# Questions at the face of a universal stress protein

What does the binder cover on this target? It covers one helix, the edges of nearby strands, and the loops beside them: a largely polar surface, rich in both positive and negative charge, with a few rings and greasy side chains between. The target is a universal stress protein from Halobacteriales, and the sequence shown may be one domain of it. The binder is a nanobody. Structures and verdicts on binding alike are computed, never measured, so real binding remains unknown.

Target: MNNRVLVPVDGSENAWKAFEFAINEHNDDTLVVLYVVNPLEGEYELTGAKKRAKKRSKQIEQEVHDRVAEHNNSVDLQYVTREGRPQEEILAYIDESNIDQVVIGTRGLSGIKRILMGSVTETIVRKASVPVNVI

Starting nanobody: QVQLQESGGGLVQAGGSLRLSCAASGSISRYEQMTWYRQAPGKQREWVATMDADGDESYASSVEGRFTLSRDNAKNTVYLQMNSLKPEDTAVYYCNLNDIREGYWGQGTQVTVSS

Backbone model:
Amino acid sequence: MNNRVLVPVDGSENAWKAFEFAINEHNDDTLVVLYVVNPLEGEYELTGAKKRAKKRSKQIEQEVHDRVAEHNNSVDLQYVTREGRPQEEILAYIDESNIDQVVIGTRGLSGIKRILMGSVTETIVRKASVPVNVI
Amino acid sequence: QVQLQESGGGLVQAGGSLRLSCAASGSISRYEQMTWYRQAPGKQREWVATMDADGDESYASSVEGRFTLSRDNAKNTVYLQMNSLKPEDTAVYYCNLNDIREGYWGQGTQVTVSS
């Protein structure tokens, strides 16, 4: 059976650990990798800020594909971007699509030393309409 | 259901050019992007390039500068212009449409680049 597994990423080490877990554990499934462009990061409406956000997304997309290519298994991959607050866009994507489960990192922000579960992850665990596996 | 048709493959000498097309038809719920992948014999499928709904382009580092995407919105078709082709570009090229509800794959088109 080919399930659709949502894997939110933001470029942090915890997000990449969750993605690596999904590649290994869901190698027969479709991985839908979702990157949410957060407009609260800087001056999004300025031309420079928007260009930087698109460049960031392209870097993340390349990293996603590089990591899949380094594995000796076949996983179907889709890379999707959204704009908005991460928790809101992730929950909306789950409700609008055929997502069977979510694999998400315990924390989404680099440099966070003592946070056991990030606020985005906590919100997804509490509100998602499908199973959530926190890595 | 969405139907995808790749075309434009063929045999070409190294240094040559080809233009691939990926045309989508049928009922699309919420169009996200079209992605080109390729798979050479005995290798895993490799990402090549993506055109999103806004027309933004992304390329794998192995093809950037040689391959160019373009789009005809009226025909819901994405084109991949492949220039300066190398033998290592030899593969079956697949397009994938990522719709909000599921992804669709074409049957592929063979590109063969001879030395």
């Amino acid at each position: 059976m080919n399930n659709r597994v949502l894997v939110p990423v933001d470029g942090s080490e915890n997000a990449w650990k969750a993605f690596e877990f999904a590649i290994n554990e869901h190698n027969d499934d479709t991985l839908v990798v979702l990157y949410v462009v957060n407009p609260l990061e800087g001056e999004y409406e300025l031309t420079g800020a928007k260009k930087r956000a698109k460049k960031r997304s392209k870097q993340i997309e390349q990293e996603v594909h590089d990591r899949v290519a380094e594995h000796n298994n076949s996983v179907d991959l889709q890379y999707v971007t959204r704009e908005g607050r991460p928790q809101e866009e992730i929950l909306a994507y789950i409700d609008e699509s055929n997502i069977d489960q979510v694999v998400i990192g315990t924390r989404g922000l680099s440099g966070i030393k003592r946070i056991l579960m990030g606020s985005v992850t906590e919100t997804i665990v509490r509100k998602a309409s499908v199973p959530v596996n926190v890595i | 259901q969405v139907q995808l048709q790749e075309s434009g493959g063929g045999l070409v000498q190294a240094g040559g050019s080809l233009r691939l097309s990926c045309a989508a038809s049928g009922s699309i719920s919420r169009y996200e992007q079209m992605t080109w992948y390729r798979q050479a014999p005995g290798k895993q499928r490799e990402w090549v390039a993506t055109m999103d709904a806004d027309g933004d382009e992304s390329y794998a580092s192995s093809v950037e500068g040689r391959f160019t995407l373009s789009r005809d919105n009226a025909k819901n078709t994405v084109y991949l212009q492949m220039n300066s082709l190398k033998p290592e570009d030899t593969a079956v090229y697949y397009c994938n449409l990522n719709d909000i509800r599921e992804g669709y794959w074409g049957q592929g088109t063979q590109v063969t680049v001879s030395s």

Both chains are numbered sequentially, so the nanobody numbers follow no antibody scheme. In the starting model, the binder's framework residue Trp47 packs on the target's Glu61, Gln62 and His65, while CDR2 lies along the same helix. CDR1 and CDR3 reach the strands and loops around the target's Arg4, Gln78 and Glu96. The starting nanobody is the first parent sequence.

## Round 1: R30T + D56L + E57Q

Q: In CDR1, Arg30 forms a salt bridge with the target's Glu96 but sits near the like-charged Arg82. In CDR2, Asp56 packs on and salt-bridges Lys54, and Glu57 bonds to Lys58 through its backbone. Is tighter or looser binding predicted after R30T + D56L + E57Q?

A: Much looser, by prediction, so the parent sequence stays. The model offers no interface clear enough to read. One likely factor is that Leu56 has no charge to pair with Lys54, though three mutations arrive together.

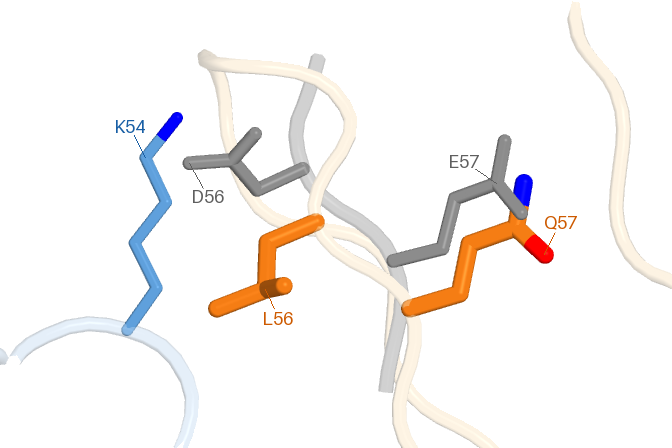
Close-up of D56L and E57Q beside the target's Lys54, with the old side chains gray, the new ones orange and the target blue. Each close-up shows one of several predicted models, with close polar atoms joined by dashes; the text goes by what most predictions agree on, which may be fewer bonds.

## Round 2: S58P + D99G + G103N

Q: Ser58 in CDR2 hydrogen-bonds to the target's Glu61. In CDR3, Asp99 lightly touches Arg4, and Gly103 grazes Arg4 and Gln78. Is the interaction with the target likely to be reinforced by S58P + D99G + G103N?

A: No, the prediction is that it is strongly undermined, and the parent sequence is unchanged. No new contacts can be read with confidence. Proline's side chain cannot replace serine's hydrogen bond to Glu61, which may be part of the cost.

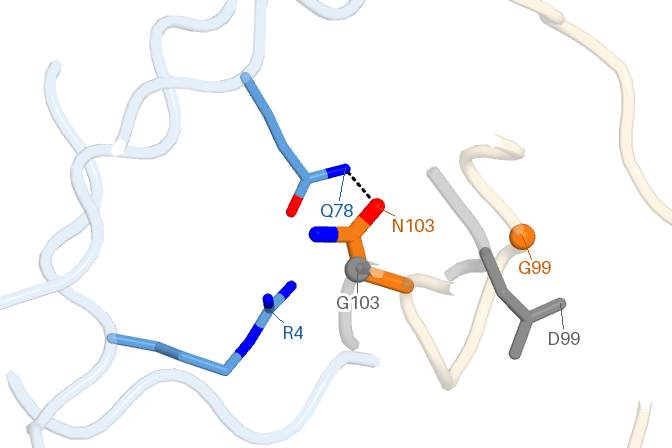
Close-up of G103N and D99G near the target's Arg4 and Gln78.

## Round 3: I100D + R101N

Q: Both mutations fall in CDR3. Ile100 packs on the target's Tyr93 and Glu96, while Arg101 uses its backbone to bond with Arg4 and Asn98. Classify the predicted effect of I100D + R101N on binding: increased, decreased or unchanged?

A: Decreased, and by a wide margin in the prediction. The parent sequence stands. The new interface is too uncertain to describe, but Asp100 probably suffers from placing a negative charge near Glu96.

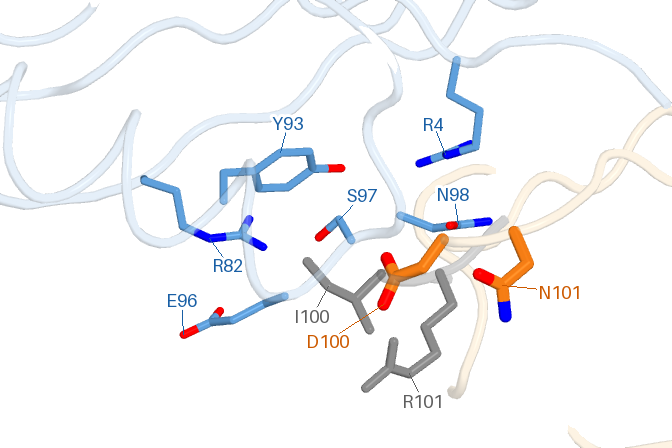
Close-up of I100D and R101N with the target's Arg4, Arg82, Tyr93, Glu96, Ser97 and Asn98.

## Round 4: R30K + I100Y

Q: Arg30 still bridges to the target's Glu96 near Arg82, and Ile100 still packs on Tyr93 and Glu96. True or false: the R30K + I100Y variant is predicted to outperform the parent sequence?

A: False; it is predicted to underperform badly, and the parent sequence is kept. The model settles on no dependable contacts. Lys30 preserves the positive charge, so the bulkier Tyr100 may be the harder change to accommodate, but the pair is not separated here.

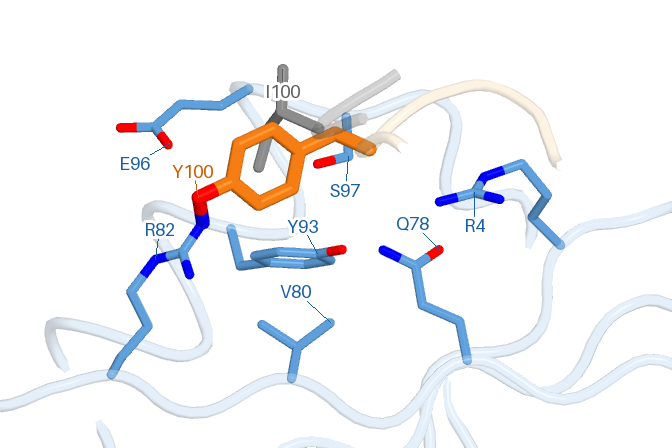
Close-up of I100Y with the target's Arg4, Gln78, Val80, Arg82, Tyr93, Glu96 and Ser97.

## Round 5: E102R + G103E

Q: Late in CDR3, Glu102 and Gly103 each make only slight contact with the target's Arg4 and Gln78. True or false: relative to the parent sequence, E102R + G103E is predicted to favor binding?

A: False; it is predicted to disfavor binding strongly, so the parent sequence remains. Again the contacts cannot be trusted. Arg102 would bring a positive charge toward the target's own Arg4, a plausible source of repulsion.

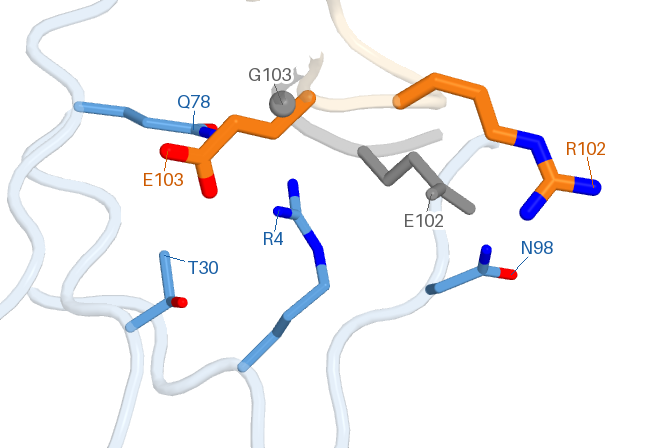
Close-up of G103E and E102R, laid onto the earlier design's pose, with the target's Arg4, Thr30, Gln78 and Asn98.

## Round 6: S58N + N96F

Q: Ser58 hydrogen-bonds to the target's Glu61, while Asn96, at the start of CDR3, has no steady contact. Does the prediction point to tighter or looser binding after S58N + N96F?

A: Tighter, by prediction, and this variant becomes the parent sequence. Asn58 now hydrogen-bonds to Glu61, Gln62 and the backbone of Lys58, and packs on Lys58. Phe96 packs on Gln78, and Gln33 gains packing on Tyr79. Arg30 loses its bridge to Glu96 and its closeness to Arg82, and Ser61 loses a backbone bond to Gln62. Asparagine's larger polar side chain probably helps it reach more partners, but the two mutations share the credit.

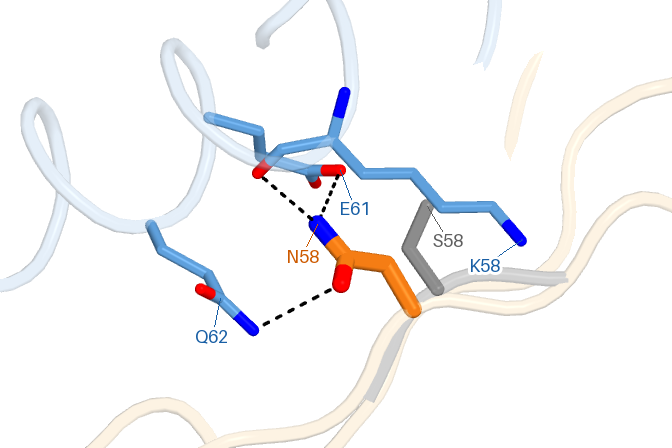
Close-up of S58N with the target's Lys58, Glu61 and Gln62.

## Round 7: N58T + R101D

Q: Asn58 now holds Lys58, Glu61 and Gln62 on the target's helix, and Arg101 bonds to Arg4 through its backbone. Is the interaction likely to be reinforced by N58T + R101D?

A: No, it is likely to be severely undermined, according to the prediction, and the parent sequence holds. No reliable contacts emerge. Threonine lacks asparagine's amide group, so it may not sustain the same set of hydrogen bonds.

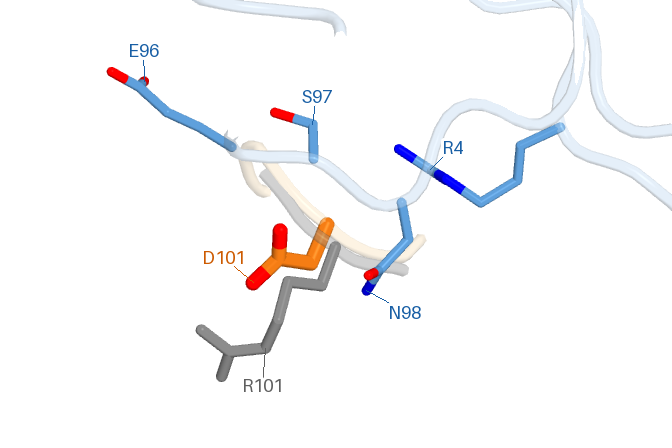
Close-up of R101D with the target's Arg4, Glu96, Ser97 and Asn98.

## Round 8: N58D + R101K

Q: The same two positions change, from the same contacts: Asn58 on the target's helix, Arg101 at Arg4. Classify the predicted effect of N58D + R101K on binding: increased, decreased or unchanged?

A: Decreased, again by a large predicted margin; the parent sequence stays. The interface is not resolved well enough to read. Asp58 would face the target's Glu61 with a like charge, a likely penalty, while Lys101 at least keeps arginine's charge.

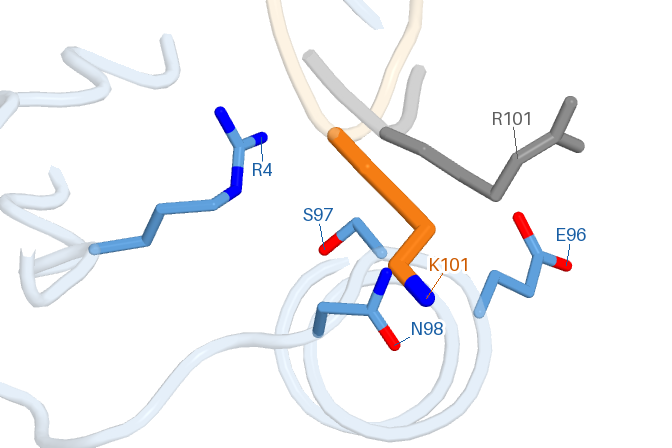
Close-up of R101K, laid onto the earlier design's pose, with the target's Arg4, Glu96, Ser97 and Asn98.

## Round 9: N58T + I100L

Q: Asn58 keeps its bonds along the helix. Ile100 packs on the target's Tyr93 and Glu96 and bonds to Arg4 through its backbone. True or false: the N58T + I100L variant is predicted to outperform the parent sequence?

A: False; the prediction has it far behind, and the parent sequence is retained. Its contacts stay unclear. Leucine is close to isoleucine in size and greasiness, so losing Asn58's amide looks the likelier problem, though this round cannot prove it.

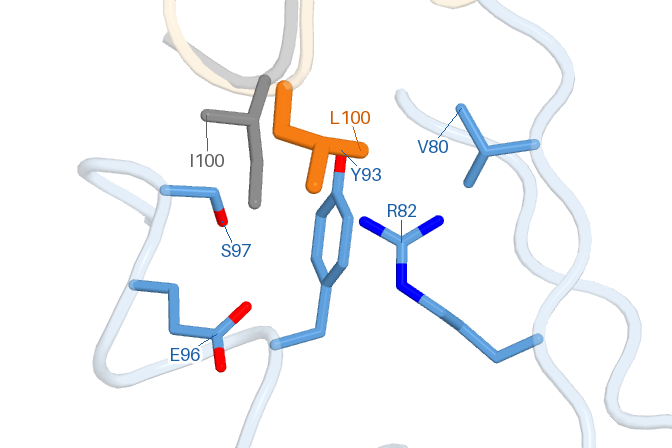
Close-up of I100L, laid onto the earlier design's pose, with the target's Val80, Arg82, Tyr93, Glu96 and Ser97.

## Round 10: E32I + F96I

Q: Glu32 in CDR1 forms a salt bridge with the target's Arg82, and Phe96 packs on Gln78. True or false: relative to the parent sequence, E32I + F96I is predicted to favor binding?

A: False; it is predicted to disfavor binding, plainly though not drastically. The parent sequence remains. Ile32 packs on Val80 instead, but Ile96 finds no steady contact. Ile100 gains a backbone bond to Ser97 and loses its packing on Tyr93. Isoleucine lacks phenylalanine's broad aromatic ring, which may explain the lost grip on Gln78.

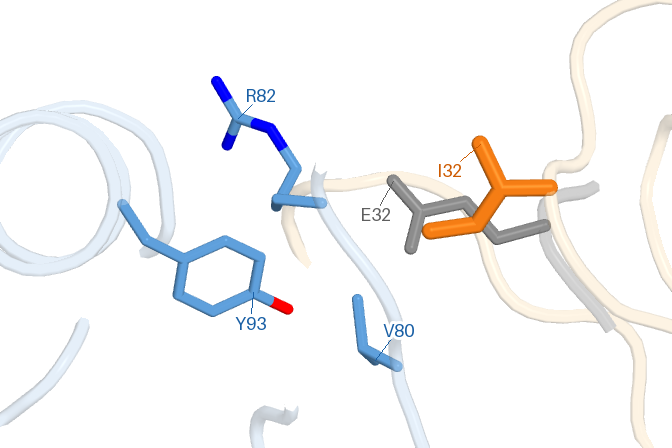
Close-up of E32I with the target's Val80, Arg82 and Tyr93.

## Round 11: E32W + N98T + E102W

Q: Glu32 bridges to the target's Arg82, Asn98 packs on Gln78, and Glu102 only skims Arg4 and Gln78. Is tighter or looser binding predicted after E32W + N98T + E102W?

A: Looser, by a large predicted margin, so the parent sequence stands. None of the three new residues holds a steady contact. Gln33 also loses its packing on Tyr79, and Ile100 its packing on Tyr93 and Glu96. Two bulky tryptophans that find nothing to pack against probably disturb the fit.

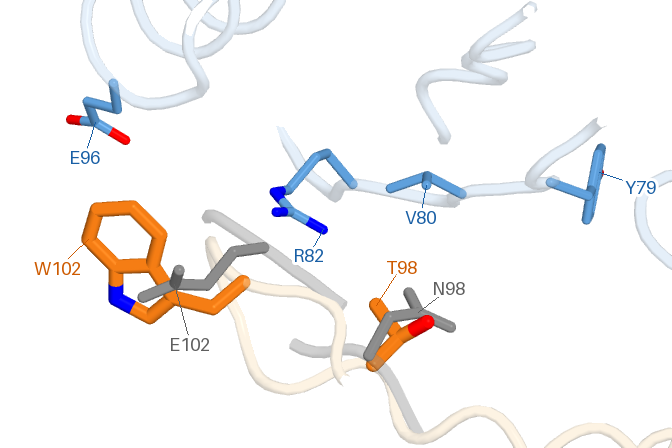
Close-up of E102W and N98T, with the old binder laid onto the new pose, beside the target's Tyr79, Val80, Arg82 and Glu96.

## Round 12: N58D + E102D

Q: Asn58 bonds to Lys58, Glu61 and Gln62 on the target, while Glu102 has only its faint touch on Arg4 and Gln78. Is the interaction likely to be reinforced by N58D + E102D?

A: No; the prediction is that it is heavily undermined, and the parent sequence is unchanged. The model gives no firm contacts. Since E102D keeps the charge, repulsion between Asp58 and the target's Glu61 is the more natural suspect.

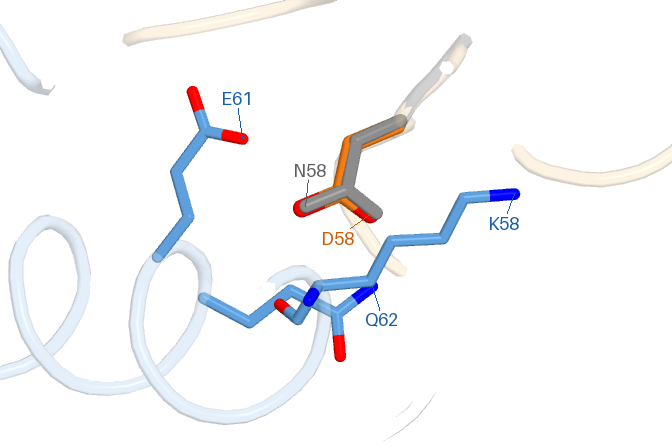
Close-up of N58D, laid onto the earlier design's pose, with the target's Lys58, Glu61 and Gln62.

## Round 13: R101P + E102S

Q: Arg101 bonds to the target's Arg4 through its backbone, and Glu102 lightly touches Arg4 and Gln78. Classify the predicted effect of R101P + E102S on binding: increased, decreased or unchanged?

A: Increased, by prediction, and this becomes the parent sequence. Pro101 lightly touches Arg4, Glu96, Ser97 and Asn98; Ser102 touches only Arg4. Arg30 regains its salt bridge with Glu96 and packs on Arg82, despite their like charges. Gln44 loses packing on Asn72, and Ile100 its packing on Tyr93 and Glu96. These mixed contacts do not clearly explain the gain.

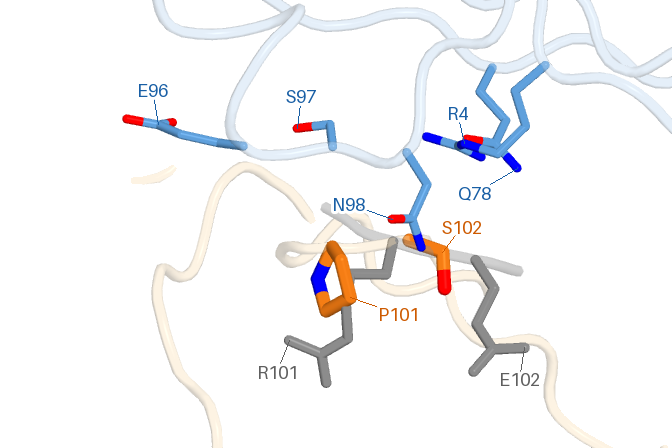
Close-up of R101P and E102S with the target's Arg4, Gln78, Glu96, Ser97 and Asn98.

## Round 14: D99T + G103N

Q: Asp99 now has no steady contact, and Gly103 only brushes the target's Gln78. True or false: the D99T + G103N variant is predicted to outperform the parent sequence?

A: False; the two are predicted to tie, and the parent sequence is kept. Thr99 makes a backbone bond to Arg82, and Asn103 hydrogen-bonds to Tyr93. Gln33 and Trp47 gain hydrogen bonds to Thr81 and Glu61, and Phe96 packs on Val80. Yet Arg30 loses its contacts with Arg82 and Glu96, so gains and losses may roughly cancel.

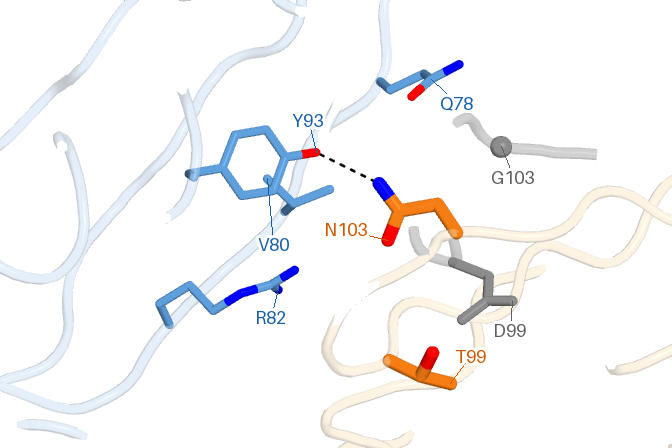
Close-up of G103N and D99T with the target's Gln78, Val80, Arg82 and Tyr93.

## Round 15: N98A + I100T + G103N

Q: Asn98 lightly touches the target's Gln78, Tyr79, Val80 and Tyr93. Ile100 has slight contact with Arg82, Glu96 and Ser97, and Gly103 with Gln78. True or false: relative to the parent sequence, N98A + I100T + G103N is predicted to favor binding?

A: True, by prediction, and the variant becomes the parent sequence. The binder shifts on the target. Ala98 packs on Gln78, Thr100 packs on Arg4 and Ser97 and hydrogen-bonds to Arg4, and Asn103 hydrogen-bonds to Thr30. Arg30 now bonds to the backbone of Glu96, Gln44 packs on Asn72, and Trp47 hydrogen-bonds to His65. The salt bridges from Arg30 to Glu96 and from Glu32 to Arg82 disappear, as does Arg30's packing on Arg82. Threonine's small polar side chain probably suits Arg4 better than isoleucine's, but no mutation is isolated.

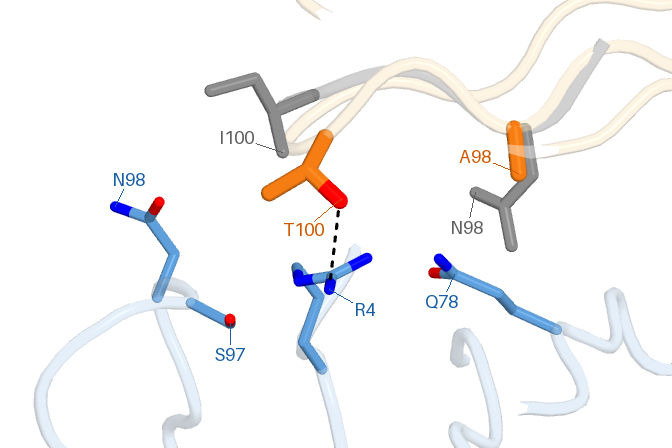
Close-up of I100T and N98A, with the old binder laid onto the new pose, beside the target's Arg4, Gln78, Ser97 and Asn98.

## The final sequence

The last parent sequence is the overall best, predicted to bind far better than the start. It carries S58N + N96F + N98A + I100T + R101P + E102S + G103N, and its modelled interface is confident.

Final nanobody: QVQLQESGGGLVQAGGSLRLSCAASGSISRYEQMTWYRQAPGKQREWVATMDADGDENYASSVEGRFTLSRDNAKNTVYLQMNSLKPEDTAVYYCFLADTPSNYWGQGTQVTVSS

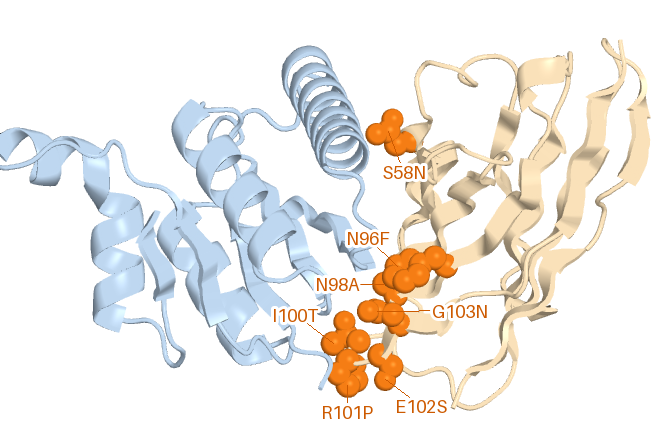
The whole final complex, with the target pale blue, the binder pale orange and the side chains that differ from the start shown as orange spheres.

## What does this target want from a binder?

Along the target's helix, the predictions favor a polar, uncharged Asn58 beside Lys58 and Glu61; proline, threonine and aspartate there all appear in variants that fare far worse. A negative Asp56 suits Lys54. Tyr37 and Trp47 supply aromatic packing around His65, and Thr50 bonds to Glu61, though none of these three is varied. Glu57 and Ser61 contribute through their backbones, and Gln33 bonds to the backbone of Tyr79.

In CDR3, the predictions favor aromatic Phe96, small Ala98 against Gln78, and small, polar Thr100 beside Arg4. Aspartate, tyrosine and leucine at 100 all sit in losing combinations. Pro101 with Ser102 does well as a pair, whereas asparagine, aspartate and lysine at 101 do not in theirs. Asn103 depends on its company: it appears in a much weaker variant, a tie and the final design.

What is best avoided? Most plausibly, a negative charge facing Glu61, extra positive charge near Arg4, and large side chains in CDR3 with nothing to pack against. The salt bridges of Arg30 and Glu32 look less essential, since the final model lacks both. Because mutations always arrive together, these remain predicted preferences, not proven rules.